Designing a minibinder against a Sphingomonadaceae glyoxalase-family protein

The target is a glyoxalase/bleomycin resistance protein/dioxygenase from Sphingomonadaceae: MTRPKLAAVKLQTSDLAACERFFGDVFGFEVTHRYGGAVGDAFAETVMALPGEDGLLLKFLQPSEGSANAMGATIQIRLDDVDKALKAGVAAGASVLMQPTSFLEAGVRMAVIRTGQDLEIELVQAV

The starting binder has 63 residues: GVPREAFERNRPSLLRDPLISTYLEIEAADPGLGPDERQRRTAARGTARFERAVAAQEAEFAQ

The predicted pose of the binder on its target:
């Protein structure tokens, strides 16, 4: 079993372009990709990374107008066994937002839990 | 813009990243949907988002 890794931090924002400019201009982050934001989508998201920084992504998510805003940060943990981690999280008092679900063409099995303090944790397993 | 090297290095993340957000979007819109149908719709919509994002970025590179 490999050690769990912190893979990403996701933050909500009201202005993706401003976040891109600030983190790009002040800290040298590069946008790696963008997605969402089409008519009917609930969100748009920009993913950024520092050059030379291995494996950790900074993500900004902007909910569409009229969509409910979530509070707090979301972290992503990459690990070997999502089902085991989910079971342990629930035993420790987390609720489940996304049951373990496989997307074989994308090579992942994923789940999402929420602690009692509104921390959301995305659990990702390569398959 | 987006440097091609950064885009290519992170392309696997682009494939995976929208799946969670899409799942939660579908859950909010249709909380009574069965799990198999939810997975199928998540995979379909997430794949469409991936393809659109790749196409848009490749168009920018071609400019």
């Amino acid at each position: 079993m490999t050690r769990p890794k912190l893979a990403a931090v996701k933050l909500q924002t009201s202005d993706l372009a401003a976040c891109e400019r600030f983190f790009g201009d002040v800290f040298g982050f590069e946008v790696t990709h963008r997605y969402g934001g089409a008519v009917g989508d609930a969100f748009a998201e920009t993913v950024m990374a520092l050059p030379g920084e291995d494996g950790l992504l900074l993500k900004f998510l902007q909910p569409s107008e009229g969509s409910a805003n979530a509070m707090g940060a979301t972290i992503q943990i990459r690990l070997d066994d999502v089902d085991k981690a989910l079971k342990a999280g629930v035993a420790a008092g987390a609720s489940v937002l996304m049951q373990p679900t496989s997307f074989l063409e994308a090579g992942v099995r994923m789940a999402v839990i929420r602690t009692g303090q509104d921390l959301e944790i995305e659990l990702v397993q390569a398959v | 813009g987006v440097p091609r090297e950064a885009f290519e290095r992170n392309r696997p993340s682009l494939l995976r990243d929208p799946l969670i957000s899409t799942y939660l979007e579908i859950e909010a819109a249709d909380p009574g949907l069965g799990p198999d149908e939810r997975q199928r719709r998540t995979a379909a919509r997430g794949t469409a988002r991936f393809e659109r994002a790749v196409a848009a970025q490749e168009a920018e590179f071609a400019q």

The site consists mostly of target strands. Binder helix 1 runs from target T32, H33 and Y35, past charged K10, K59 and E122, to nonpolar M98 and M110, while helix 2 meets target F43 and F103. All structures and outcomes here are computed, with no assay behind them. Mutations always refer to the binder, and the starting sequence is the first working design.

Design 1. Q: With R16Y and Q39R, is the binder predicted to hold onto the target as well as before?
A: Yes, and even better. In helix 1, R16 sat near the like charge of target R78. Tyrosine gives up a hydrogen bond to the target A106 backbone but extends the packing from target V108 to M110 and V124, plausibly a better match for this nonpolar patch. R39 in helix 2 stays against target T101 and F103, losing a hydrogen bond to the S102 backbone. Neither mutation is isolated, and both enter the working design.

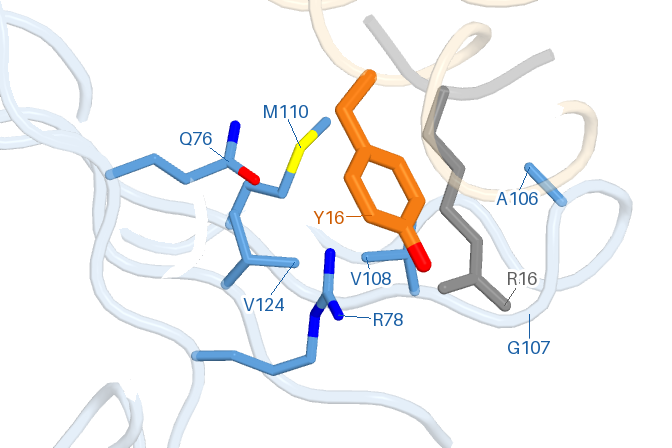
R16Y beside target R78, V108, M110 and V124, with the old side chain gray, the new one orange and target residues blue. Here and below, any dashes link polar atoms that lie close in one sampled model; the discussion ignores those that don't recur across predictions.

Design 2. Q: Do I20V, Y23M and F50Y improve predicted recognition of the target?
A: No, it worsens greatly, and no reliable complex emerges. I20 lay against target M110, V112 and E122, and Y23 against M98, while F50 had no lasting contact. Trimming the first two may weaken helix 1's grip. The working design stands.

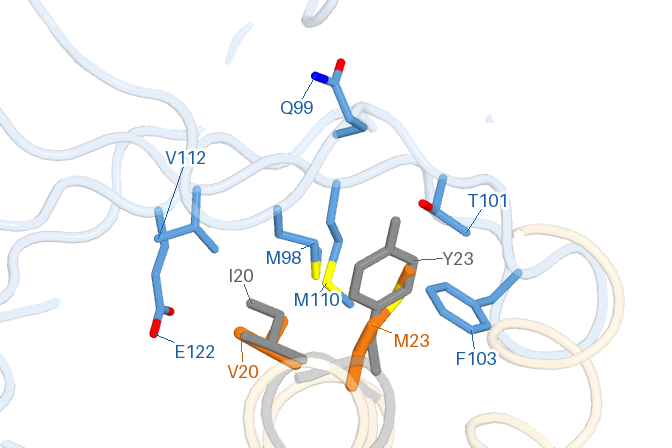
I20V and Y23M near target M98, M110, V112 and E122.

Design 3. Q: Do Y16M, R39H and T42Y tend to improve or spoil predicted binding?
A: They spoil it badly, leaving the binder's placement uncertain. Methionine removes the ring from the target's V108 patch, and the other two alter helix 2 where it meets target F103. Any of these could be responsible, and none is kept.

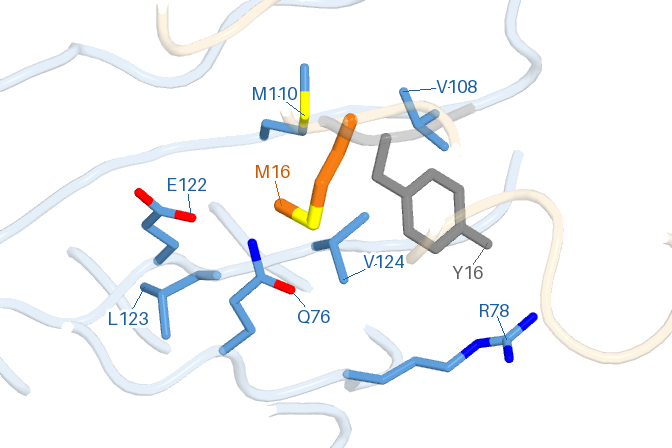
Y16M near target V108, M110 and V124.

Design 4. Q: Is the N10R, I49-for-R49 (R49I) variant expected to hold on as well as the working design?
A: Yes, and better still. Position 10 rests on target T32 both before and after. In helix 2, R49 had no stable contact, whereas isoleucine lies against target Y35 and F43. A nonpolar side chain probably suits those rings, though the pair shares the credit. Both carry forward.

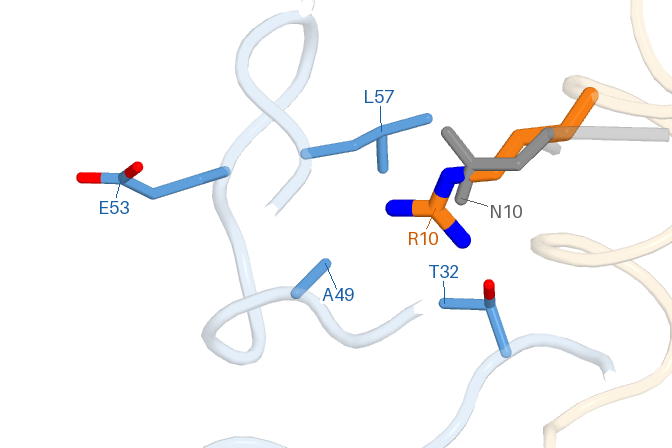
N10R near target T32, E53 and L57.

Design 5. Q: Do L14V and A53F confer better predicted recognition?
A: No, it becomes much worse. V14 still touches target H33 and keeps the backbone hydrogen bond to Y35, while F53 spreads from target Y35 to H33 and R34. Elsewhere, binder Y16 loses target R78 and binder I49 loses target F43, so the binder may sit less well. Both mutations are dropped.

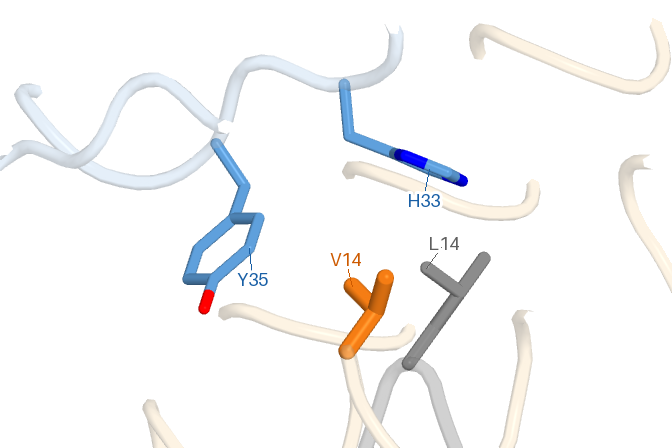
L14V beside target H33 and Y35.

Design 6. Q: What do L14V, A53F and A56R together do to predicted binding?
A: They spoil it severely. V14 and F53 make the same contacts as in design 5, and position 56, previously without a regular partner, only grazes target Y35 and G36. Binder Y16 again leaves target R78. The working design is unchanged.

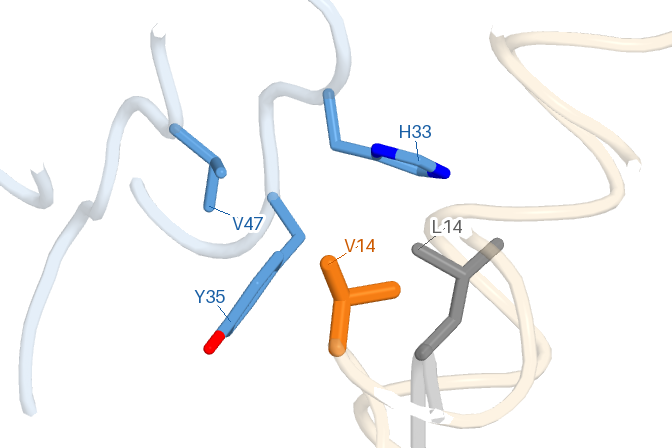
L14V with target H33, Y35 and V47.

Design 7. Q: With P18A, T47M and V54L, does the modelled binder hold on as well?
A: No, it holds on less well. P18 in helix 1 rested on target Y35, which alanine hardly reaches. Positions 47 and 54 have no consistent target contact either way. All three are discarded.

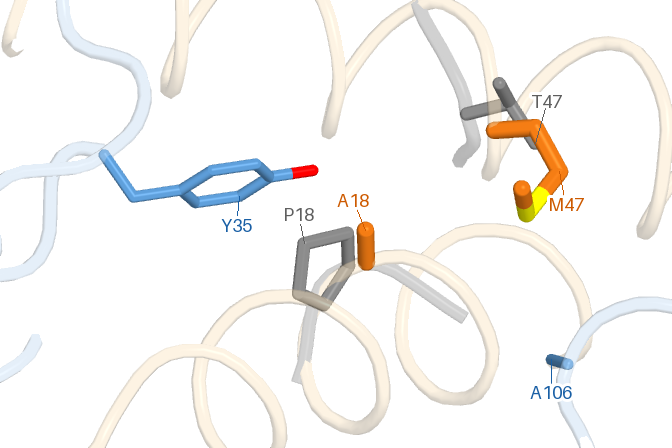
P18A and T47M, with target Y35 and A106.

Design 8. Q: Does P18A alone improve predicted recognition?
A: No, recognition worsens. Contact with target Y35 again fades, and binder L14 loses its backbone hydrogen bond to that residue. Proline's ring probably supplies both a surface for the tyrosine and a fixed local backbone shape, so P18 stays.

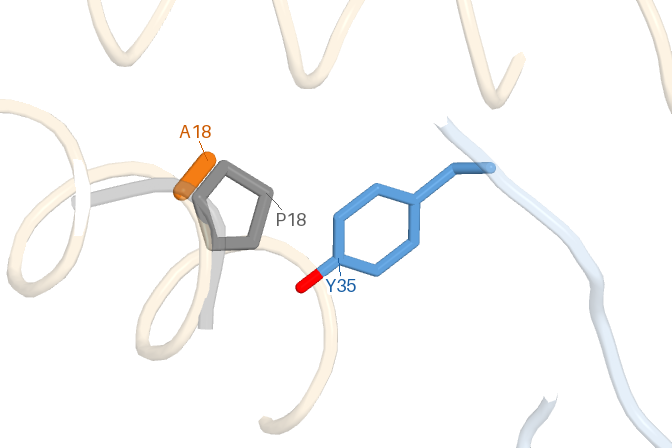
P18A beside target Y35.

Design 9. Q: Is Y23H expected to help or harm binding?
A: It tends to harm it. Both rings lie on target M98, so the contacts do not explain the loss. The smaller, more polar histidine may be a poorer partner for methionine. Y23 is retained.

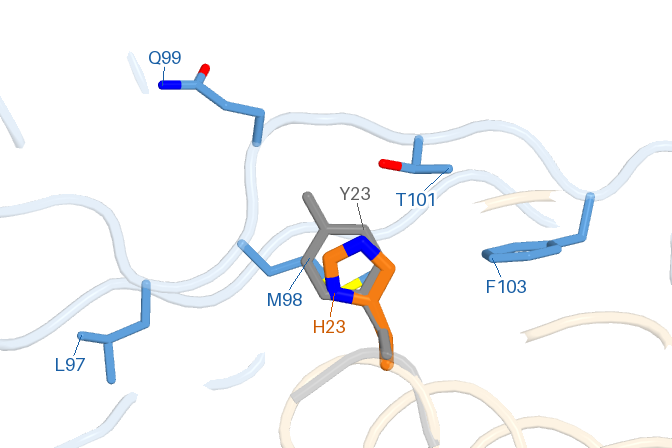
Y23H near target L97, M98 and F103.

Design 10. Q: Is the L14V, E25A variant predicted to keep its hold?
A: No, it holds on far less well. V14 keeps target H33 and adds side-chain contact with Y35 and V47, while A25 nearly loses target A42, which E25 touched. Every L14V design so far fares badly and separates binder Y16 from target R78, casting suspicion on valine without isolating it. Neither mutation is kept.

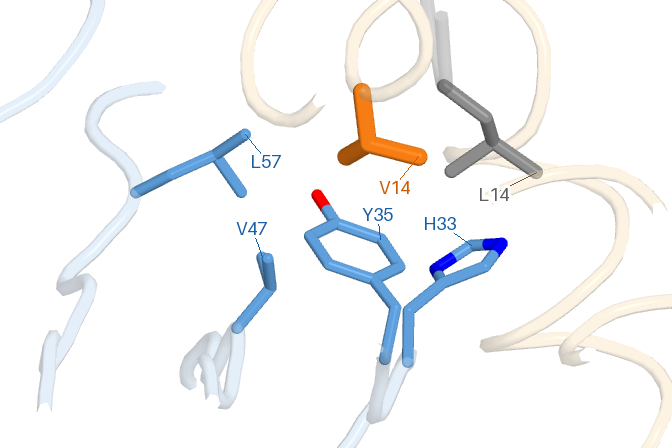
L14V among target H33, Y35, V47 and L57.

Design 11. Q: Do Y16H and I49K bring better predicted recognition?
A: No, recognition declines. Histidine keeps target V108, M110 and V124 but misses R78, and lysine loses isoleucine's contacts with target Y35 and F43. Reduced packing at either place could account for this. The working design stays.

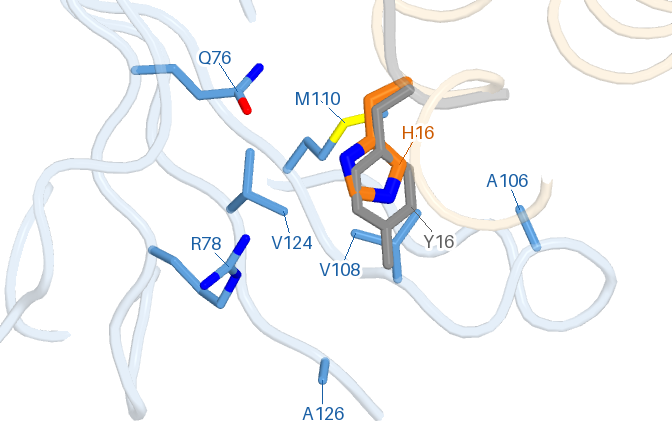
Y16H near target R78, V108, M110 and V124.

Design 12. Q: Do R10G and I49R improve or spoil modelled binding?
A: They tend to spoil it. Glycine only brushes target T32, where arginine rested, and may also loosen helix 1. R49 keeps target Y35 but loses F43, and the salt bridge from binder R9 to target D54 disappears. Both mutations are set aside.

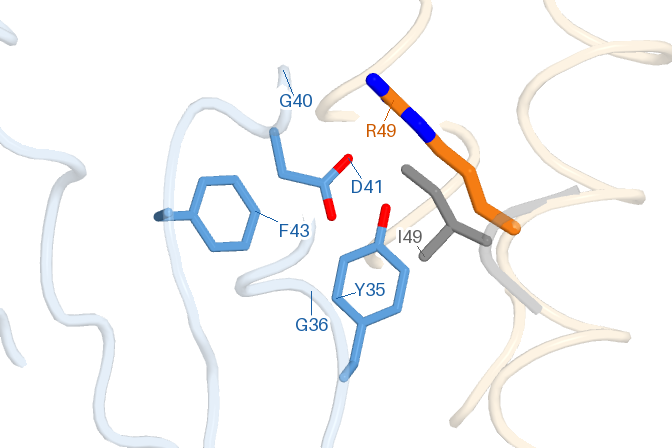
I49R near target Y35, D41 and F43.

Design 13. Q: With S21E, A29T and F50Y, is the predicted hold as good as before?
A: Yes, it is better. Glutamate keeps serine's contact with target F43, adds L61 and forms a salt bridge with target K10. That pairing may outweigh the nearby like charge of target E122 and a lost backbone hydrogen bond to target N69. Positions 29 and 50 have no steady partners, making S21E the likeliest contributor, though it is not tested alone. All three join the working design.

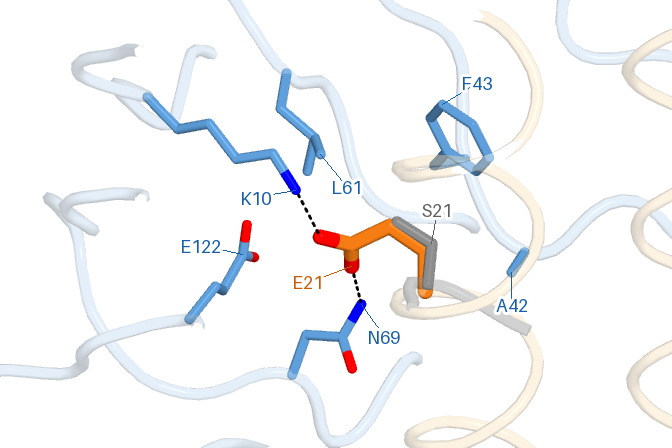
S21E near target K10, F43, L61 and E122.

Design 14. Q: Is recognition predicted to improve with D17E and A53I?
A: No, it worsens sharply. E17 preserves the salt bridges to target K10 and K59 but loses aspartate's hydrogen bond to Q76 and its packing against F43, E45 and K59. The longer acid may fit this pocket poorly, or I53, which reaches target H33 as well as Y35, may crowd the interface. Neither is adopted.

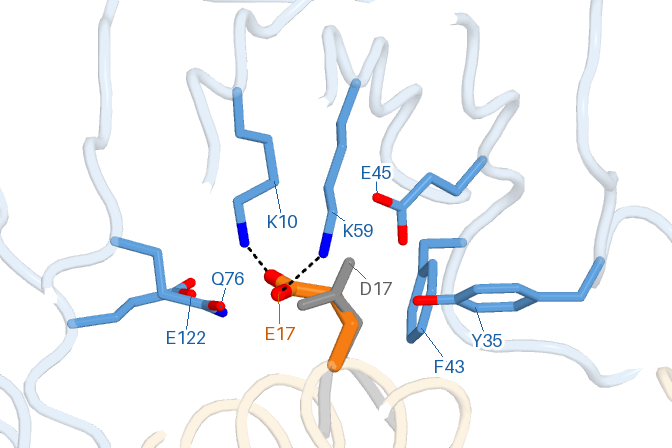
D17E among target K10, F43, E45, K59 and Q76.

Design 15. Q: How do R10F and Y23I affect predicted binding?
A: They spoil it greatly, and the binder docks differently. Position 10 leaves target T32 for L97, M98 and V112, while position 23 loses M98. The new ring may compete for the nonpolar patch that Y23 occupied. The working design remains.

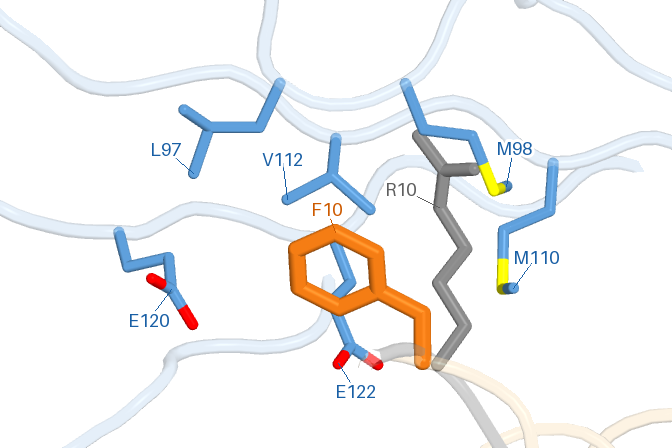
R10F near target L97, M98 and V112, with the old binder laid onto the new pose.

Design 16. Q: Is the Y16W variant expected to hold on as well as before?
A: Yes, and even better. Tryptophan keeps tyrosine's contacts with target R78, V108, M110 and V124 and adds Q76. This lone mutation earns the credit, probably because its broader ring covers more of the patch. It is carried forward.

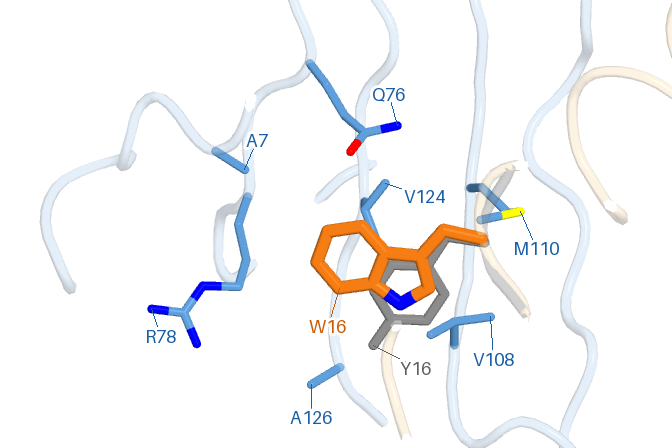
Y16W against target Q76, R78, V108, M110 and V124.

Design 17. Q: Do V2A, L19M and L24Q improve predicted recognition?
A: No, it is far worse, with no dependable bound structure. V2 touched target T32, L19 lay on F103 and M110, and L24 on L97. Shrinking the first, making the second more flexible or making the third polar could each disturb packing. None is kept.

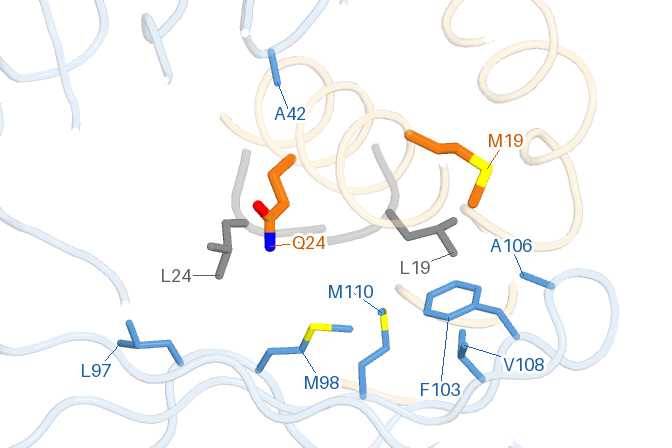
L24Q and L19M near target L97, F103 and M110, with the variant laid onto the earlier design's pose.

The best overall is design 16, carrying N10R, R16W, S21E, A29T, Q39R, R49I and F50Y. It is predicted to bind far better than the start, with a confidently modelled interface.

Its sequence is: GVPREAFERRRPSLLWDPLIETYLEIEATDPGLGPDERRRRTAARGTAIYERAVAAQEAEFAQ

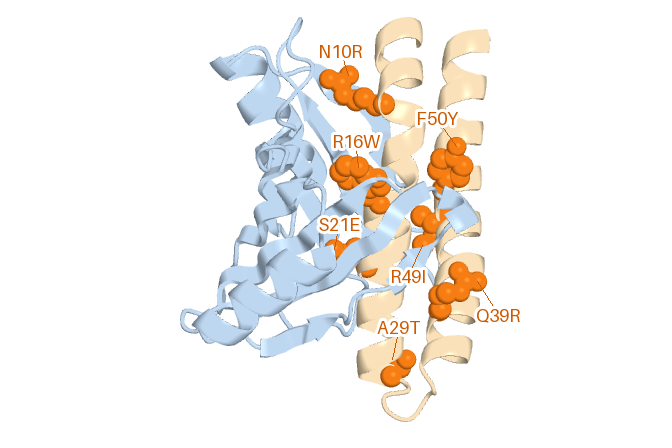
The final complex, with the target pale blue, the binder pale orange and side chains that differ from the start as orange spheres.

For this target, the predictions favor a helix 1 that combines nonpolar packing with well-placed acids. Single mutations give the clearest evidence: tryptophan at 16 over target R78, V108, M110 and V124, proline at 18 against target Y35, and tyrosine at 23 on target M98.

Combined mutations suggest, less firmly, aspartate at 17 between target K10 and K59, glutamate at 21 beside target K10, and isoleucine at 49 against target F43. They also support keeping binder L14 by target H33, binder L19, I20 and L24 on the target surface from L97 to M110, and arginines at 10 and 39 by target T32 and F103, respectively.

The predictions disfavor alanine at 18 and histidine at 23. More tentatively, they argue against smaller side chains at 14, 16 and 20, a longer acid at 17, positive charge at 49 and added bulk at 53, even where a change creates new contacts.